Side-chain changes in a minibinder against a cadherin domain-containing protein

The starting design is a helical minibinder of 87 residues, modelled against a cadherin domain-containing protein from a Fimbriimonadaceae bacterium. Nothing here has been measured: all structures and effects on binding are computed predictions.

Target sequence: MKTWQVIAAASAVYLGGCAGFAAYVPDGNTNTGGTPLQCAAITLSTNTNPQAPQGSDTEEVLQITNGQVNTLHGRSPGDAVVTLSITGLPNGLGFTFADGETQPTRTVPLNSTWNEDIHYLPDGTIQPGDYQVTIRAQEQGCPAVTQNVTVSVIGGG

Starting binder sequence: SEAAIVAELQRRMPDTPAAVLERLLRLYVRLLRLERAAGGGDGDAEAEAIRAEYLSWSFEERRAYLNMSYFLEKRYAGSRDELIRAV

Modelled complex:
Amino acid sequence: MKTWQVIAAASAVYLGGCAGFAAYVPDGNTNTGGTPLQCAAITLSTNTNPQAPQGSDTEEVLQITNGQVNTLHGRSPGDAVVTLSITGLPNGLGFTFADGETQPTRTVPLNSTWNEDIHYLPDGTIQPGDYQVTIRAQEQGCPAVTQNVTVSVIGGG
Amino acid sequence: SEAAIVAELQRRMPDTPAAVLERLLRLYVRLLRLERAAGGGDGDAEAEAIRAEYLSWSFEERRAYLNMSYFLEKRYAGSRDELIRAV
């Protein structure tokens, strides 16, 4: 039995999807205007509107692709080492990357795609509805690449 | 051991202090013990106490609990008794 299912009887009276605004994760792109670090051409692809039942693990795949196009214009032609994260999670919506990791680092070889298992974990207290979150992949010293996702939490009642 | 489990959790959730992870883990095991006790659930004071503690945690602590619970469920699916005894 999943432990968040036992919590499902908690009151659902929330200011729901707005609760996460105060937990604004700064876009820590600290280095986008400095001396060039060669940044990989990272792209992200995933289901942008997962349907996530309360108290369930909704598994999706995040594809992280290291493309070649930018390498001829001062970008590194090698592996991309990216740190993954997510912002905008409302209260009651858990999220993990593979194996329970919250900020994993992945090495994506040039011209390759890394498939990352990701998990949306709404508890029983989150009000059903649509919630906006942002998945990020960032090389050190480079701008983050982002993917906006609308998570539709659907209720058990 | 509990310490080994907390260390593993910390590697996966480096932004959550070990003391917090220990507290989260203990509530998770309280829920596992409640589940195994079989019996009434609707008026059960232990279930109410567990819900009250969870609801008292910060936004970040609740999220960390959900992340931890996903990992523990996956990691200990076939060895829940071992997890209960370790904590």

The binder lays helix 4 across the target's strands and neighbouring loops. Along this helix, F59 rests against target N91, R63 against target L89, and L66 against target G94 and D123. Binder N67 hydrogen-bonds to the backbone of target F95, Y70 hydrogen-bonds to target H119, and K74 forms a salt bridge with target D99. From helix 3, Y54 reaches target D123, while binder R12 and D15 meet the target loop running from D99 to Q103. Each step mutates the best design so far, called the baseline, and is compared with it.

Step 1, K74N, is expected to reduce affinity greatly. The binder's lysine pairs its positive charge with target D99, whereas asparagine is neutral and shorter. The variant cannot be placed reliably on the target, plausibly because this salt bridge helps to position helix 4. The starting design remains the baseline.

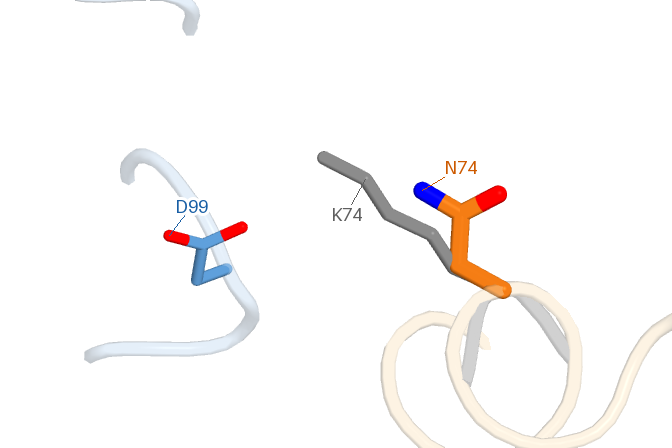
K74N beside target D99, with the old side chain in gray, the new one in orange and the target in blue, as in the other close-ups. Throughout, dashed lines are the polar contacts of just the one model drawn; only those that persist from model to model count as bonds in the text.

Step 2 makes F59A, which is expected to enhance affinity greatly. Alanine still touches target N91, but the binder shifts, and its N67 loses contact with target T96. These contacts do not explain the gain by themselves. One possibility is that a bulky phenyl ring fits awkwardly beside this polar loop residue, while a methyl group lets the helix settle. F59A is carried forward.

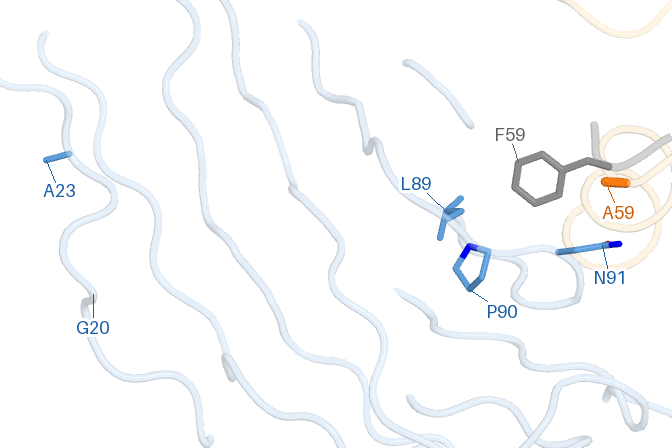
F59A with target G20, A23, L89, P90 and N91.

For E35L+R63F, in step 3, a large drop in affinity is expected. Binder E35 has no persistent target contact, while R63 lies along target L89 and L93. A rigid ring may be unable to follow the path of the flexible arginine, but the variant's placement is uncertain and E35L could also contribute. Neither mutation is kept.

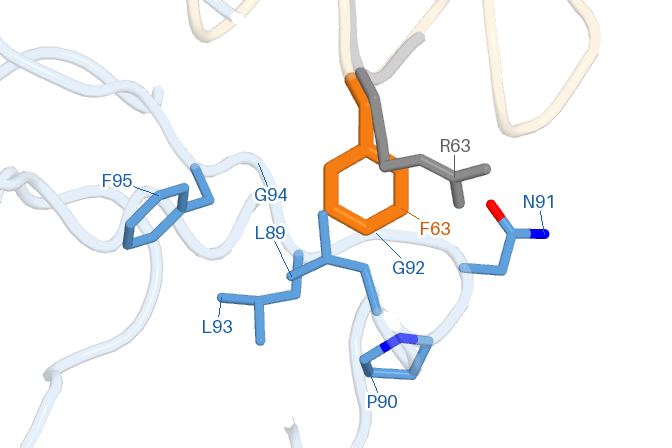
R63F with the target segment from L89 to F95.

Step 4 combines L55M+E73M and is also expected to reduce affinity sharply. Binder L55 sits against target T125, whereas E73 has no regular partner. Methionine changes the shape of the first side chain and removes the charge of the second. With no dependable model of the new complex, the cause stays open, and the pair is discarded.

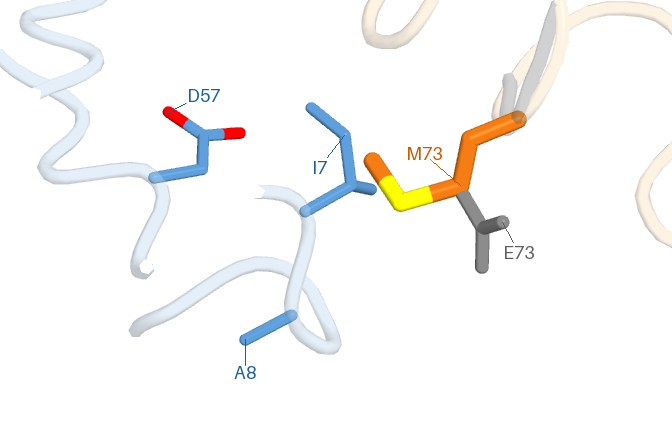
E73M with target I7, A8 and D57.

Much weaker binding is predicted for R62Y+K74A in step 5. Binder R62 only grazes target N91 and T125, and tyrosine replaces its charge with a ring. Alanine at 74 cannot form the salt bridge to target D99. No clear binding arrangement emerges, which agrees with step 1, although either mutation could be responsible. The baseline stands.

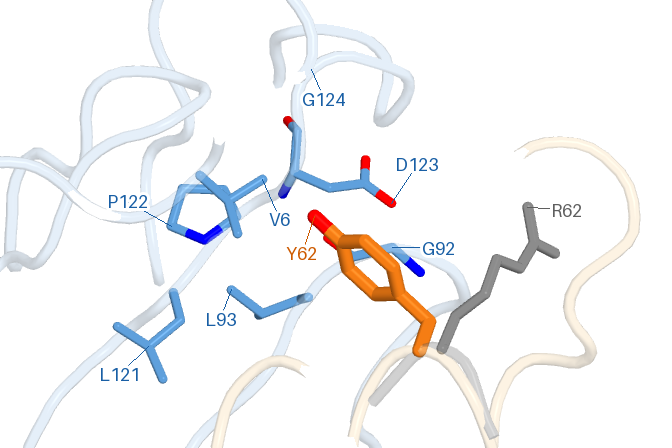
R62Y with target V6, G92, L93, L121, P122, D123 and G124.

Step 6 makes R62S alone, and the expected reduction in affinity is again large. The arginine's slight contacts with target N91 and T125 hardly account for this, yet the serine variant has no well-defined position on the target. Length or positive charge may matter here, perhaps because the acidic target D123 is nearby. Arginine stays.

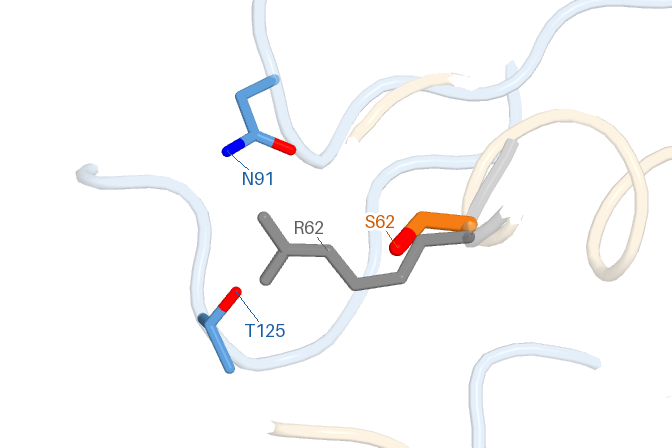
R62S with target N91 and T125.

In step 7, R12Y is expected to reduce affinity severely. Binder R12 hydrogen-bonds to the backbone of target D99, lies against G100 and E101, and pairs its own backbone with that of target T102. Arginine suits such a loop because its long side chain can bring hydrogen-bond donors to exposed carbonyls. Tyrosine probably cannot match that geometry. The variant finds no convincing fit and is set aside.

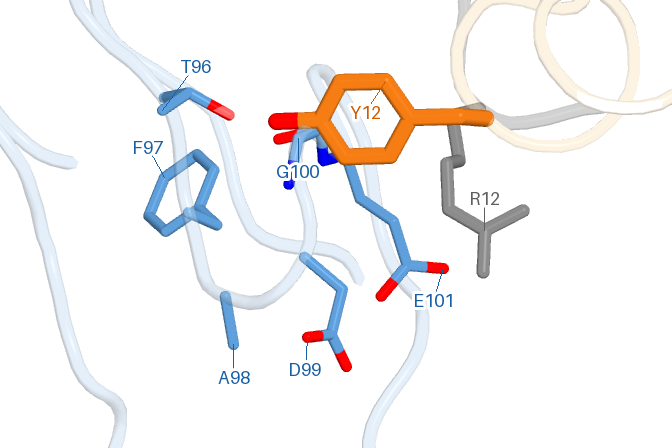
R12Y with the target segment from T96 to E101.

Y65I, in step 8, is expected to reduce affinity. Neither side chain holds a steady contact with the target, but the binder moves. Its L31 meets target I7, and R62 gains a salt bridge to target D123 and a hydrogen bond to T125, while Y70 leaves target T96. Added contacts therefore need not mean a better design, and tyrosine may influence the seating indirectly. Y65 is retained.

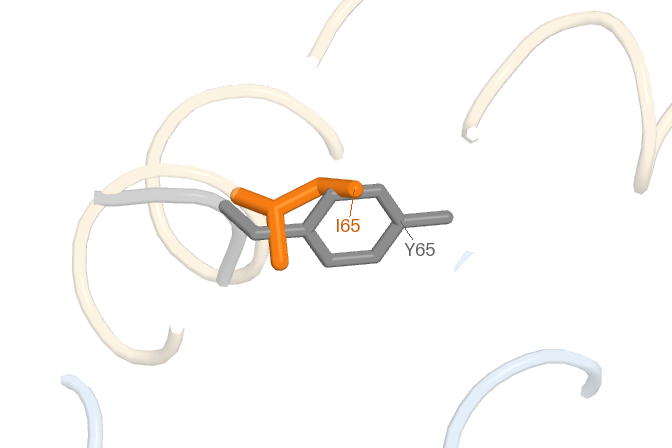
Y65I, with no target residue close enough to be drawn.

Step 9, Y54N+R62Q, brings a steep fall in predicted affinity. Binder Y54 both rests against target D123 and hydrogen-bonds to it, and asparagine is probably too short to do the same. Glutamine at 62 keeps some of arginine's length but none of its charge. The complex is too uncertain to reveal new contacts, and the two effects cannot be separated. Both mutations are dropped.

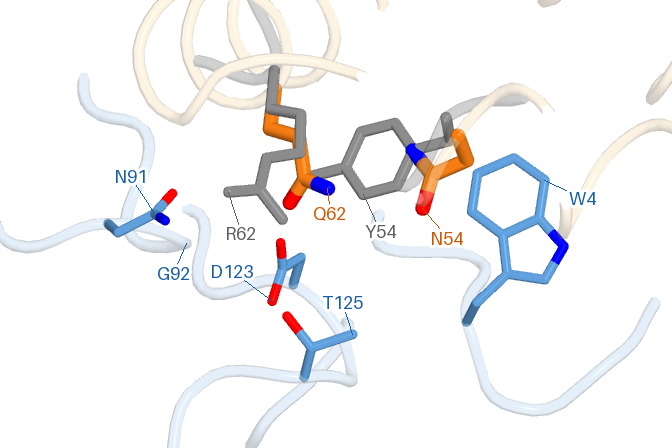
Y54N+R62Q with target W4, N91, G92, D123 and T125.

With R12M+R51W, step 10 is expected to reduce affinity greatly. Methionine is long and flexible but cannot donate arginine's side-chain hydrogen bond to the backbone of target D99. Binder R51 only brushes target W4, and tryptophan adds bulk there. The lack of a reliable placement echoes step 7, without isolating R12M as the cause. The baseline is unchanged.

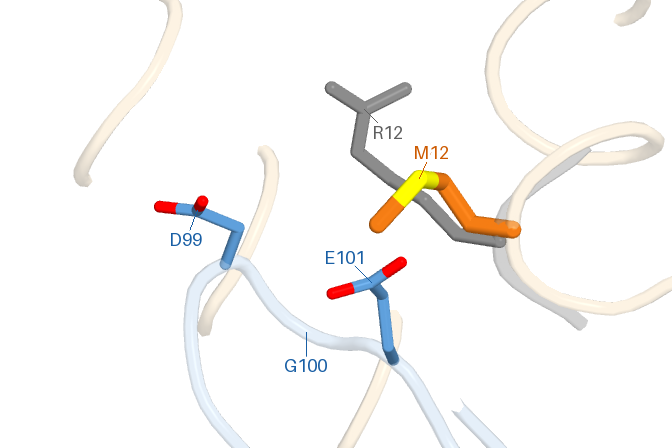
R12M with target D99, G100 and E101.

Step 11 introduces Q10R+R36L, which is expected to leave affinity about the same. Neither position engages the target consistently, before or after mutation. As the binder shifts, its Y28 meets target T3 and its L31 meets T3 and V6, while Y70 loses touch with target D99. This exchange brings no evident advantage, and the pair is not adopted.

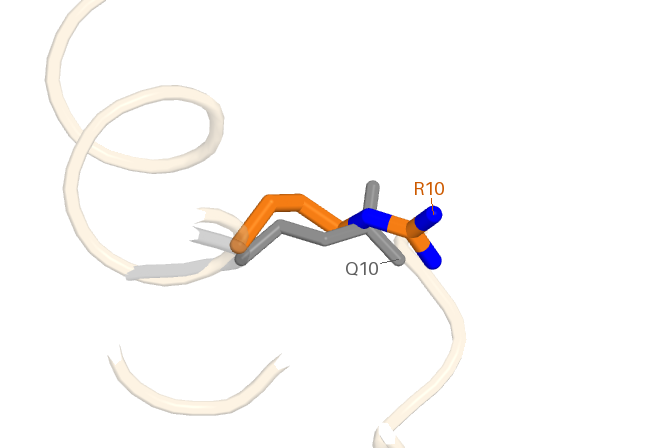
Q10R, with no target residue near enough to be shown.

Lower affinity is expected from Y65L in step 12. Leucine, like the tyrosine it replaces, makes no lasting target contact, although a shift brings binder L31 against target T3. Both aliphatic replacements at 65 fare worse, suggesting that the ring or its hydroxyl contributes something these contacts do not show. Tyrosine stays.

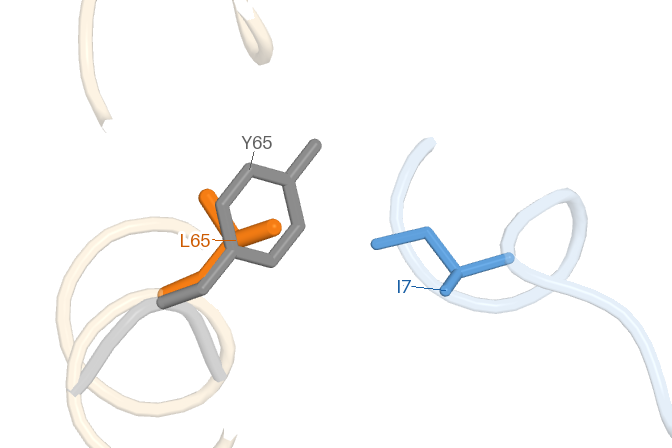
Y65L with target I7.

Step 13, Y54R, is expected to reduce affinity by a wide margin. Arginine might seem a natural partner for target D123, but the variant takes up no credible position on the target. The likely lesson is that tyrosine supplies a flat surface and a hydrogen bond at a particular distance, which an opposite charge alone cannot replace. Y54 is kept.

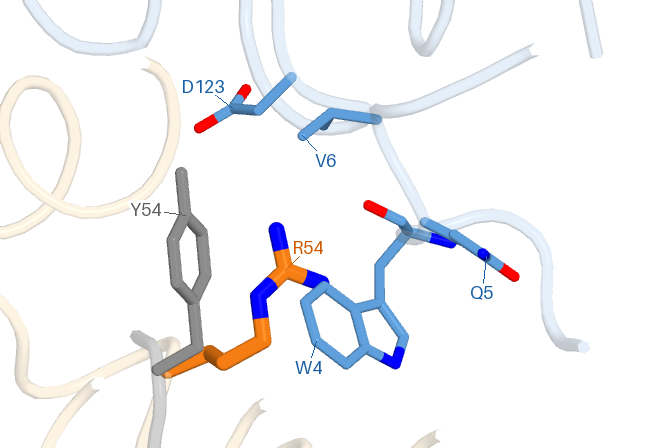
Y54R with target W4, Q5, V6 and D123.

For Y70R+F71Y in step 14, the prediction is a large loss of affinity. Binder Y70 nestles among target D57, T96, D99, G100, H119 and L121 and hydrogen-bonds to H119, whereas F71 merely skims D99 and G100. Losing the well-surrounded ring is the more obvious explanation for the unresolved complex, but the added hydroxyl at 71 is not tested separately. Neither mutation goes forward.

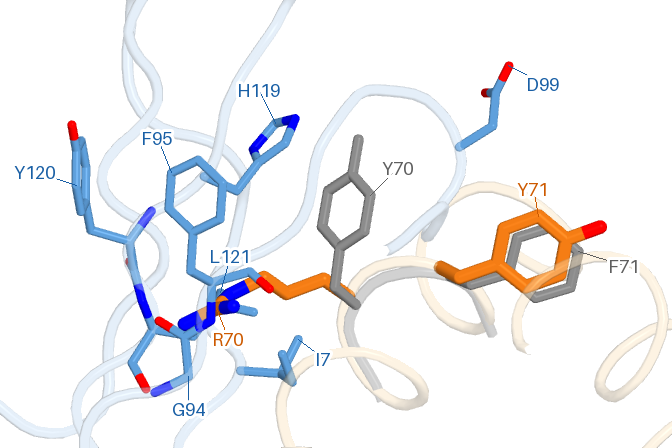
Y70R+F71Y with target I7, G94, F95, D99, H119, Y120 and L121.

Step 15 combines R51Q+R62K and is expected to enhance affinity. The binder shifts, and position 51 trades a glancing contact with target W4 for packing against V6. Lysine at 62 hydrogen-bonds to target N91, which arginine only grazed. Unlike tyrosine, serine and glutamine, it preserves a positive charge on a long chain, which may be why it is accommodated. The gain belongs to the pair, and both mutations enter the baseline.

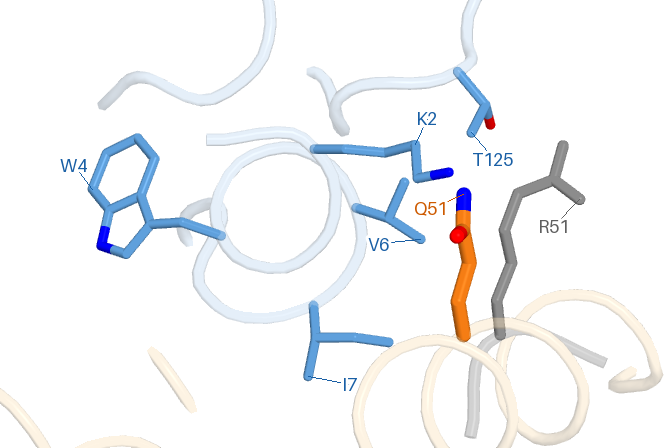
R51Q with target K2, W4, V6, I7 and T125.

In step 16, M13S+Q51R is expected to enhance affinity over that new baseline. Binder M13 lies against target T102, which the smaller serine scarcely reaches, and the restored R51 gives up the contact with target V6. The binder shifts again, so that N67 regains target T96 as Y70 loses it. A small polar residue may suit the binder loop next to R12, but the contacts do not explain the gain or assign it to either mutation. Both are carried forward.

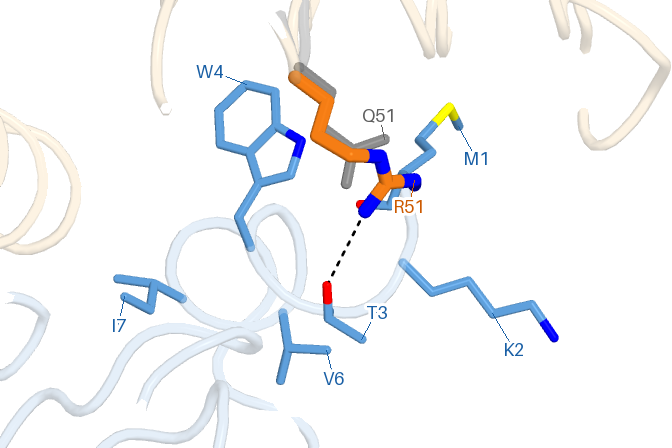
Q51R with target M1, K2, T3, W4, V6 and I7.

The design from step 16 is the best overall and is expected to bind far more strongly than the start. Because position 51 has returned to arginine, its net mutations are M13S+F59A+R62K.

Final binder sequence: SEAAIVAELQRRSPDTPAAVLERLLRLYVRLLRLERAAGGGDGDAEAEAIRAEYLSWSAEEKRAYLNMSYFLEKRYAGSRDELIRAV

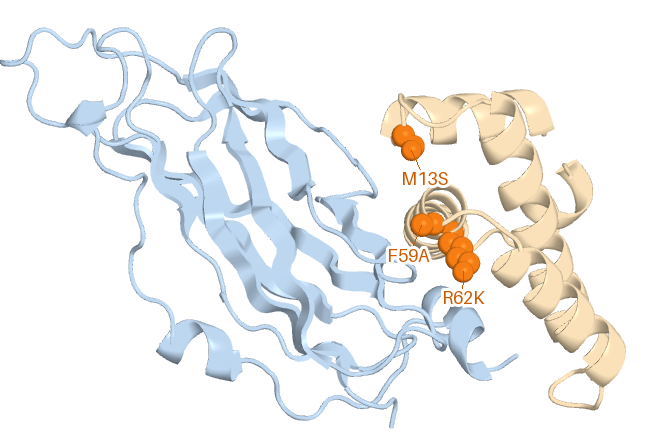
The whole final complex, with the target in pale blue, the binder in pale orange and the side chains of M13S, F59A and R62K as orange spheres.

In this confidently modelled complex, helix 4 carries most of the interface. Binder R63 and N67 hydrogen-bond to the target backbone at L89 and F95, L66 covers target G94 and D123, and Y70 bonds to target H119 while lying against D57, G100 and L121. Binder Y65 now touches target W4. From helix 3, Y54 and L55 meet target D123 and T125, while binder R12 and D15 hold the target loop from D99 to Q103.

The predictions thus favor arginine at binder position 12 to reach the target backbone, tyrosines at 54 and 65, a small side chain at 59, and a long, positively charged one at 62. Support for serine at 13, for lysine over arginine at 62, and for keeping L55, R63 and Y70 comes only from paired mutations. Lysine at 74 is also worth keeping, although its salt bridge is not among the final contacts. The predictions argue against a bulky ring at 59, neutral replacements at 12, 62 or 74, aliphatic residues at 65, and exchanging an interface tyrosine for arginine simply because an acidic target residue lies nearby.